# Side-chain replacements in a minibinder against a CBM1 domain-containing protein

The target is a CBM1 domain-containing protein from Laetiporus sulphureus 93-53, possibly a single domain of it.

Target sequence: MTTFSTFVRTALVLVFVAQKAVAYRCYCVYPDGGSANTVSEICCVQTGGEWEGPTYCNVGADFGSFSRCCTDPSEGRENYHDSCYA

Starting binder sequence: QYHYIVELISKSGDTKFKIDITSKGIKIKPKGKAPKSKREDFAKDMKHLVKSNPKNIKKAIEYMERAFDIVFN

Predicted complex (target, then binder):
Amino acid sequence: MTTFSTFVRTALVLVFVAQKAVAYRCYCVYPDGGSANTVSEICCVQTGGEWEGPTYCNVGADFGSFSRCCTDPSEGRENYHDSCYA
Amino acid sequence: QYHYIVELISKSGDTKFKIDITSKGIKIKPKGKAPKSKREDFAKDMKHLVKSNPKNIKKAIEYMERAFDIVFN
């Protein structure tokens, strides 16, 4: 009876072991292929990334918010691109 | 045929741009104390905003104003 309750609590403690996420470095790209350093910094700040100027943002595991910022049509950037790699 | 003259001045006064936009192109005169590389990068961004929004220069100017505010204020 008590053994089952003890086992459940022991299993919960083991579940909190942290998992390491892959970190991506990203930047925004103009339609002609040039690096958009100003846009990359803006998007890095706005999505909570770590700015590693002059060109790169460390966005962590999820670069989706950064990519959407680079290509944001409400900022006139619908034809821009982003480039991300680990 | 058009000629837009835009002045961007940061709240601190340390960063200024004087921008002339015509059908022939864009001329940007950076002024003030901001680092050269940062001024050059922003000038490049402004040129691309005009190129990317050729049918609505007033909208391109609005985009420039927002980007300027984020970067220099």

All structures were generated by a model, and the effects on binding were predicted from them rather than measured.

## 1. Lys29 to Glu

Lys29, on the binder's third strand, had no steady contact with the target. Its replacement by Glu was predicted to be neutral. Glu29 made no steady contact either, so the charge reversal was probably too remote to matter. The starting design remained the parent, the best design so far and the basis of the next variant.

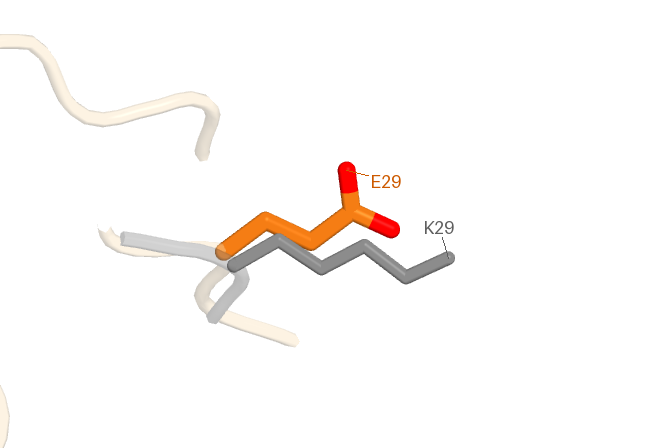
Lys29 to Glu, with the old side chain in gray and the new in orange; target residues, blue in the close-ups, are too distant to appear here. Here and below, any dashes link polar atoms that lie close in one sampled model; the text counts only contacts that most of the models share.

## 2. Asp45 to Ile

In the binder's first helix, Asp45 made a backbone hydrogen bond to target Tyr30 and packed against target Thr38. With Ile there, the modelled interface deteriorated, and the parent was kept.

Ile45 lay against target Tyr30, Thr38 and Val39, but the hydrogen bond was gone, as were the backbone bonds from binder Asp41 and Phe42 to Thr38. Extra packing and new polar contacts nearby apparently could not compensate for disturbing this network.

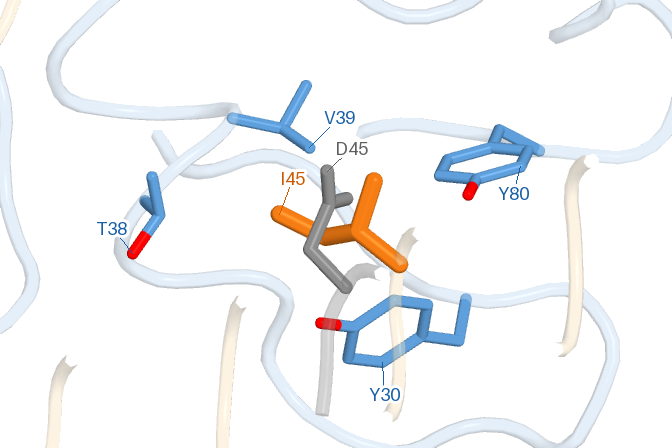
Asp45 to Ile, with target Tyr30, Thr38, Val39 and Tyr80.

## 3. Arg66 to Asn

Arg66, in the binder's second helix, formed a salt bridge with target Glu75 and a hydrogen bond to the backbone of Ser74. Replacing it with Asn left the modelled interaction about as strong, and the parent stayed.

Asn66 had no steady partner. However, binder Lys59 took up a bond to the Ser74 backbone and binder Ile70 reached target Val45, which may have offset the losses.

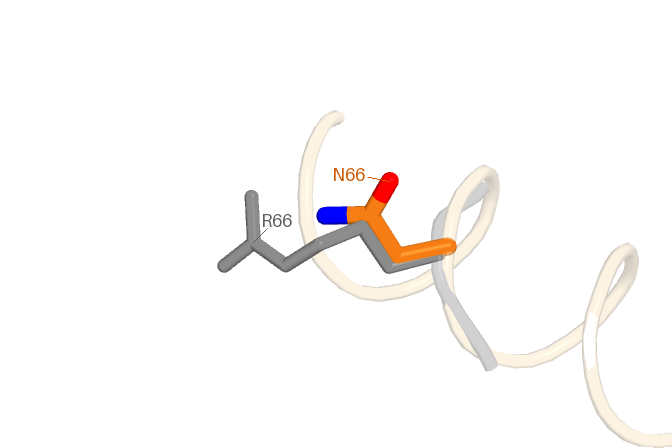
Arg66 to Asn, with the old binder superimposed on the new pose and no target residue near enough to draw.

## 4. Val71 to Ile

Binder Val71, late in the second helix, rested on target Ile42. The replacement by Ile was predicted to stabilize the complex, and this variant became the parent.

Ile71 retained Ile42 and also reached target Thr38 and Glu41. Its extra carbon probably covered more of the target helix while preserving the branched, nonpolar character of Val.

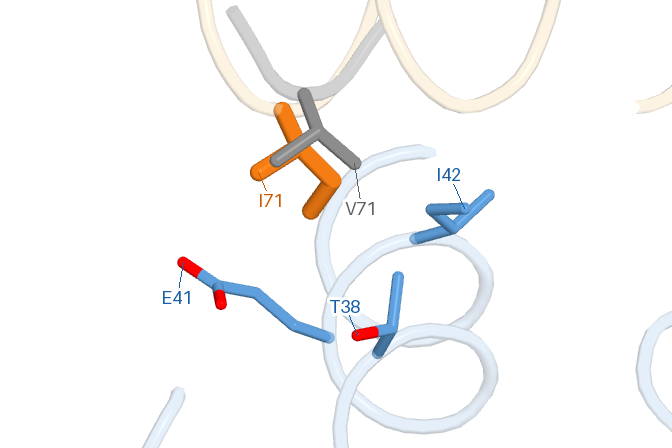
Val71 to Ile, with target Thr38, Glu41 and Ile42.

## 5. Lys59 to Arg

Lys59, in the binder's second helix, had no lasting target contact in the parent. Arg in its place was predicted to be neutral and was not retained. It found no steady partner either, although binder Asp45 gained a hydrogen bond to target Tyr30.

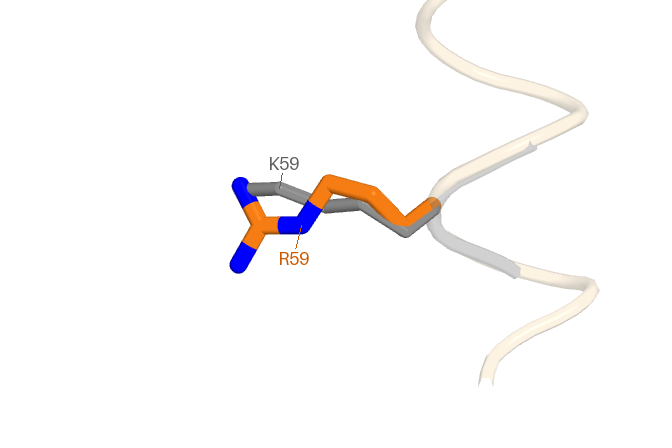
Lys59 to Arg, with no target residue within drawing range.

## 6. Phe42 to Ala

Binder Phe42, in the first helix, packed against target Thr38 and made a backbone hydrogen bond to it. The Ala variant was less likely to bind, by the model, and was dropped.

Ala42 only grazed Thr38. Binder Lys38 also lost its salt bridge to target Glu41, and binder Asp41 lost hold of target Asn37. The bulky ring therefore seemed to help seat this whole stretch of helix.

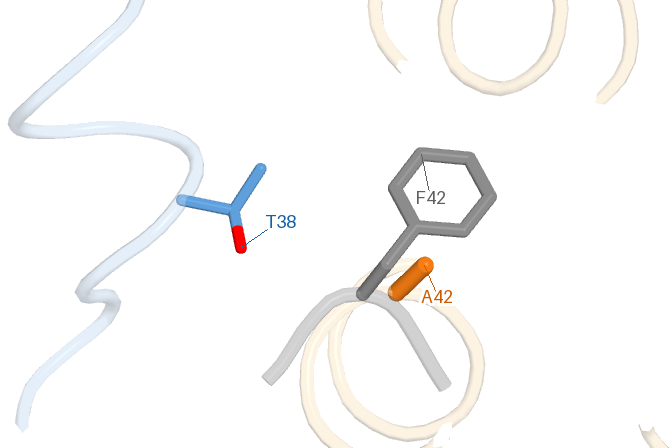
Phe42 to Ala, with target Thr38.

## 7. Arg66 to Leu

Binder Arg66, still bonded to target Ser74 and Glu75, was replaced by Leu. The modelled interaction became much weaker, so Arg stayed.

Leu66 just brushed target Gln46, and binder Tyr63 slipped off target Ser74 and Gly76. Since Asn had been tolerated, albeit in an earlier parent, the missing salt bridge was probably not the whole explanation. A nonpolar side chain may have been a poor match for these polar surroundings.

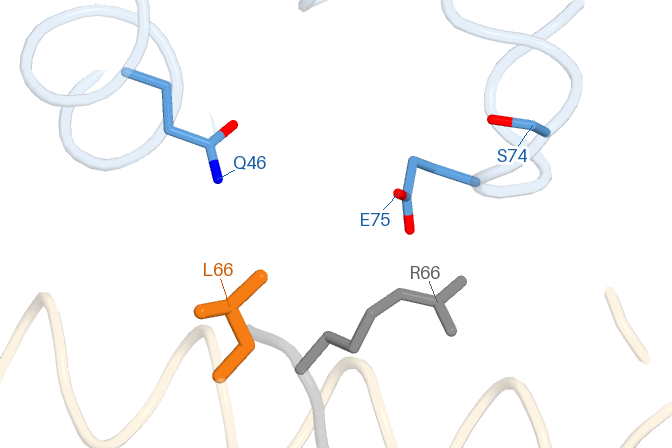
Arg66 to Leu, with target Gln46, Ser74 and Glu75.

## 8. Lys44 to Leu

Lys44, in the binder's first helix, lay against target Tyr30. Changing it to Leu had no clear effect on predicted binding, and the parent was kept.

Leu44 packed on the same residue, suggesting that this contact needed aliphatic carbons more than a charge. Elsewhere, binder Tyr63 left target Ser74, Glu75 and Gly76, while binder Ile70 gained target Val45.

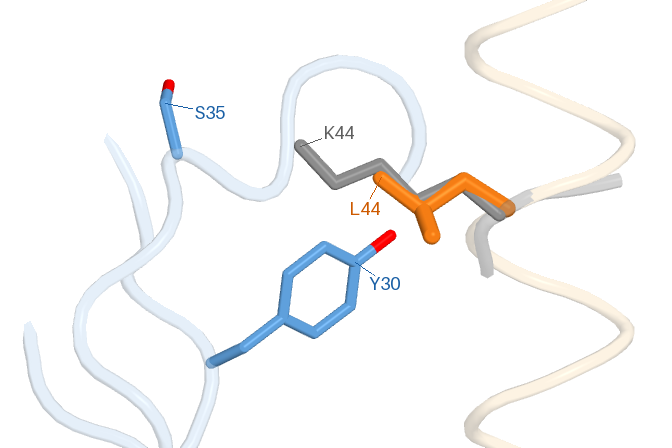
Lys44 to Leu, with target Tyr30 and Ser35.

## 9. Ile71 to Gln

Binder Ile71 covered target Thr38, Glu41 and Ile42. When it was replaced by Gln, the modelled interface deteriorated sharply, and the variant was discarded.

Gln71 held only Thr38, and binder Tyr63 lost its packing on target Ser74 through Gly76. A polar amide was probably a poor cover for the hydrophobic Ile42, which both Val and Ile had engaged.

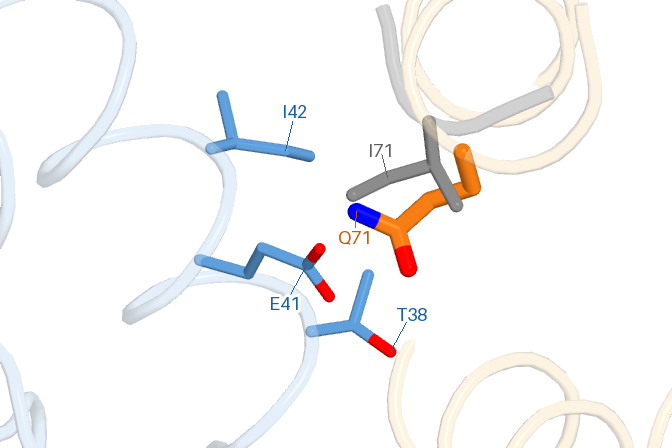
Ile71 to Gln, with target Thr38, Glu41 and Ile42.

## 10. Lys44 to His

Binder Lys44, which leaned on target Tyr30, was next replaced by His. This was predicted to be deleterious, and Lys stayed.

His44 still packed on Tyr30, while binder Arg66 lost its bond to the backbone of target Ser74. The local contacts did not explain the result, though a rigid, polar ring may have fitted less well than the aliphatic chains of Lys and Leu.

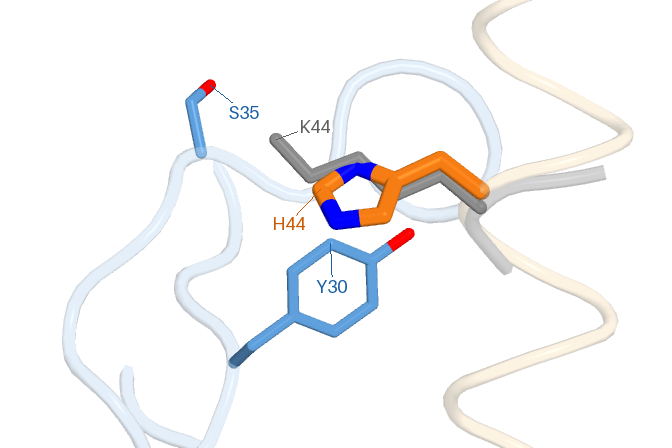
Lys44 to His, with target Tyr30 and Ser35.

## 11. Tyr63 to His

Tyr63, in the binder's second helix, packed along target Ser74, Glu75 and Gly76. Its replacement by His was predicted to destabilize the complex and was not carried forward.

His63 hydrogen-bonded to Glu75 and the Ser74 backbone but packed only on Glu75, and binder Arg66 lost its own bond to Ser74. Exposed hydrogen bonds compete with water, so they may have been worth less than the larger ring's coverage.

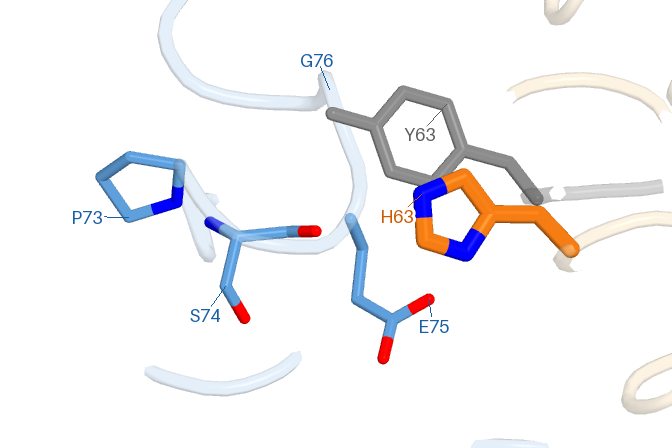
Tyr63 to His, with target Pro73, Ser74, Glu75 and Gly76.

## 12. Arg66 to Tyr

Tyr was tried in place of binder Arg66, the partner of target Ser74 and Glu75. The modelled interaction got weaker, and the parent was unchanged.

Tyr66 hydrogen-bonded to target Gln46 instead, and binder Tyr63 came away from target Ser74 through Gly76. Together with the Asn and Leu variants, this suggested that the position preferred a polar side chain without hydrophobic bulk.

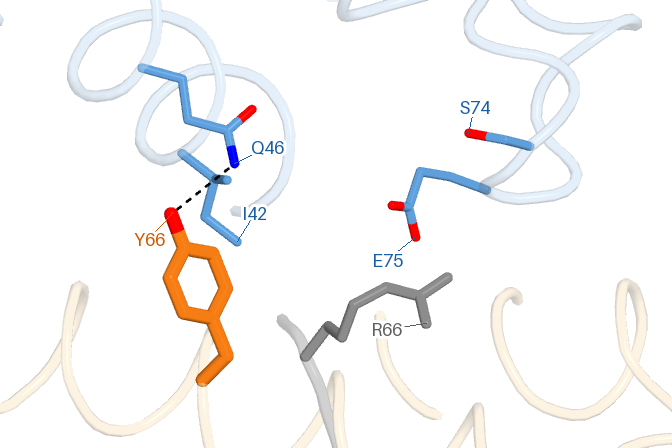
Arg66 to Tyr, with target Ile42, Gln46, Ser74 and Glu75.

## 13. Leu49 to Ile

Leu49, in the binder's first helix, made only glancing contact with target Glu75 and Tyr80. With Ile there, the modelled interface improved, and the variant became the new parent.

Ile49 itself merely skimmed Glu75. Binder Asp45 gained a hydrogen bond to target Tyr30 and binder Ile70 packed on target Val45, while binder His48 and Tyr63 lost contacts. These mixed changes gave no clear explanation, although the different branching may have adjusted how the helices sat.

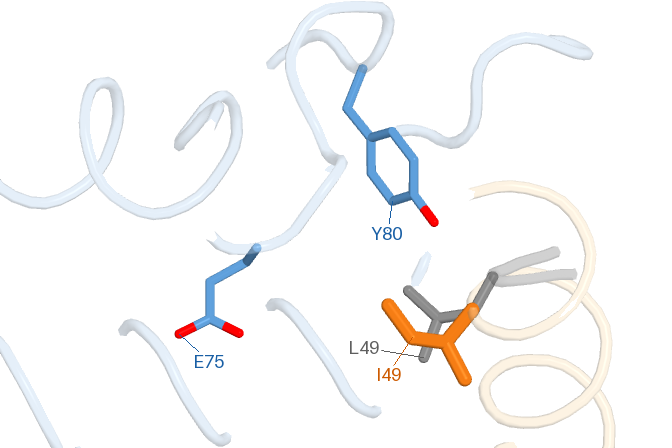
Leu49 to Ile, with target Glu75 and Tyr80.

## 14. Ser52 to Tyr

Binder Ser52, at the end of the first helix, scarcely reached target Gly76 and Tyr80. The replacement by Tyr was predicted to be beneficial and was carried into the parent.

Tyr52 packed on target Pro31, a favorable kind of pairing between aromatic and proline rings. Binder His48 regained a hydrogen bond to target Asp32, and binder Ile49 and Asn53 engaged target Gly76. The larger residue probably helped the helix end settle between these two target loops.

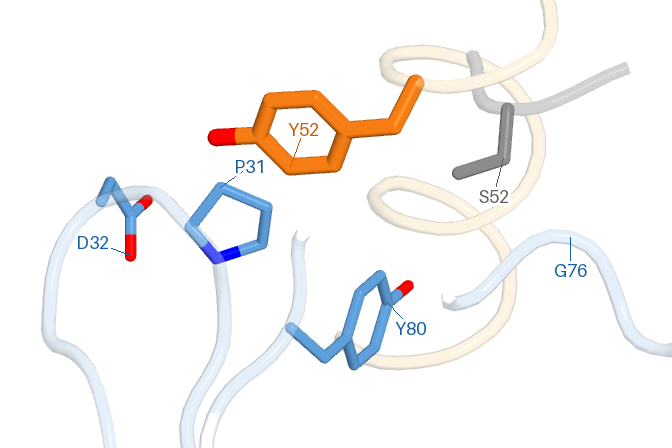
Ser52 to Tyr, with target Pro31, Asp32, Gly76 and Tyr80.

## 15. Lys59 to Arg

In the current parent, binder Lys59 lightly touched target Pro73, Ser74 and Gly76. Replacing it with Arg made little difference to the modelled interaction, so Lys stayed. Arg59 did bond to the Pro73 backbone, but a hydrogen bond at the rim of the interface apparently added little.

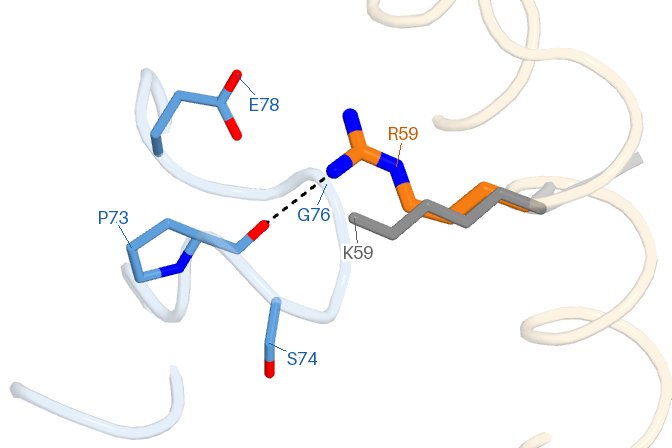
Lys59 to Arg, with target Pro73, Ser74, Gly76 and Glu78.

## 16. His3 to Arg

His3, on the binder's first strand, had no steady target partner. The Arg variant was about as likely to bind, by the model, and was not adopted. Arg3 also stayed clear of the target, consistent with a position outside the binding face.

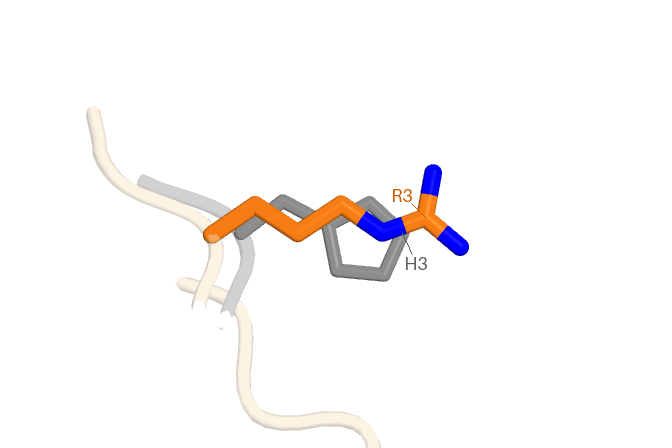
His3 to Arg, with no target residue close enough to show.

## 17. Ala67 to Ile

Ala67, in the binder's second helix, made slight contact with target Ile42. Its replacement by Ile was predicted to destabilize the complex severely, and Ala was kept.

Ile67 packed on Ile42, but binder Tyr63 shifted from that residue to target Glu75 and Gly76. Binder Ile70 lost target Val45, and binder Ile49 lost Gly76. The added bulk probably acted as a wedge where only a small side chain fitted.

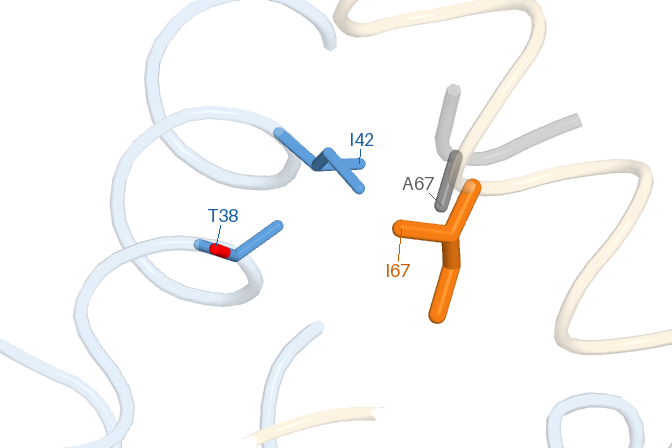
Ala67 to Ile, with target Thr38 and Ile42.

## 18. Lys44 to Arg

Binder Lys44, still packed against target Tyr30, was replaced by Arg. The change was predicted to be neutral, and the parent stood. Arg44 kept the same contact, probably through its aliphatic stem, much as Lys and Leu had.

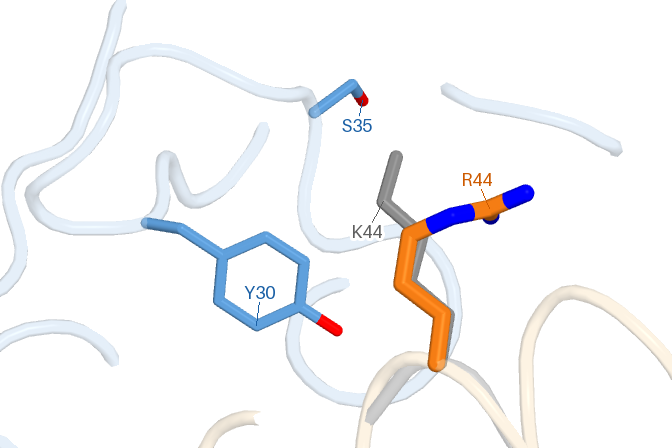
Lys44 to Arg, with target Tyr30 and Ser35.

## The final design

The best design carried Val71 to Ile, Leu49 to Ile and Ser52 to Tyr. Its modelled interface was far better than the starting one and was predicted with confidence.

Final binder sequence: QYHYIVELISKSGDTKFKIDITSKGIKIKPKGKAPKSKREDFAKDMKHIVKYNPKNIKKAIEYMERAFDIIFN

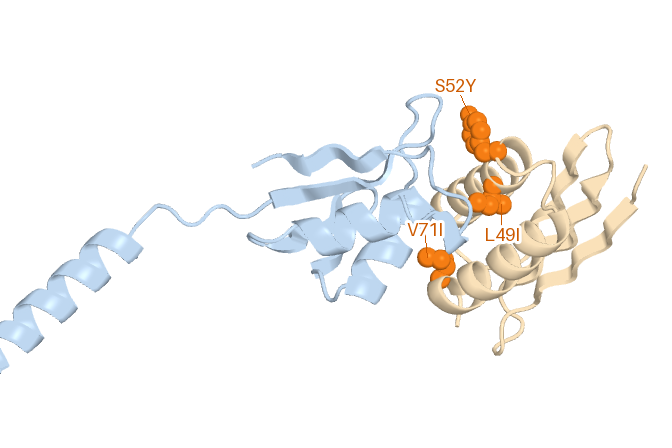
The final complex, with the target in pale blue, the binder in pale orange and the side chains that differ from the start as orange spheres.

## What the predictions favor against this target

On the target helix bearing Thr38, Ile42 and Val45, the predictions favored closely fitted nonpolar packing. Binder Ile71 supplied it, alongside Ile70 and Tyr63, while position 67 was better left as Ala. Gln at 71, Ile at 67 and His at 63 were all unfavorable.

Around target Tyr30, Asn37, Thr38 and Glu41, the model favored a mixed network: hydrogen bonds from binder Asp41 and Asp45, a salt bridge from binder Lys38, and the bulk of Phe42. Putting Ile at 45 or Ala at 42 disrupted it. Binder position 44 accepted Lys, Arg or Leu against Tyr30, but His fared worse.

At the target loops, the predictions favored binder Tyr52 against Pro31 and Ile49 near Gly76, with binder His48 bonding to Asp32 and Asn53 to Gly76. Binder position 66, near target Glu75, was best kept polar, as Arg or Asn, avoiding Leu and Tyr. The replacements tried at binder positions 3, 29 and 59 offered no predicted gain.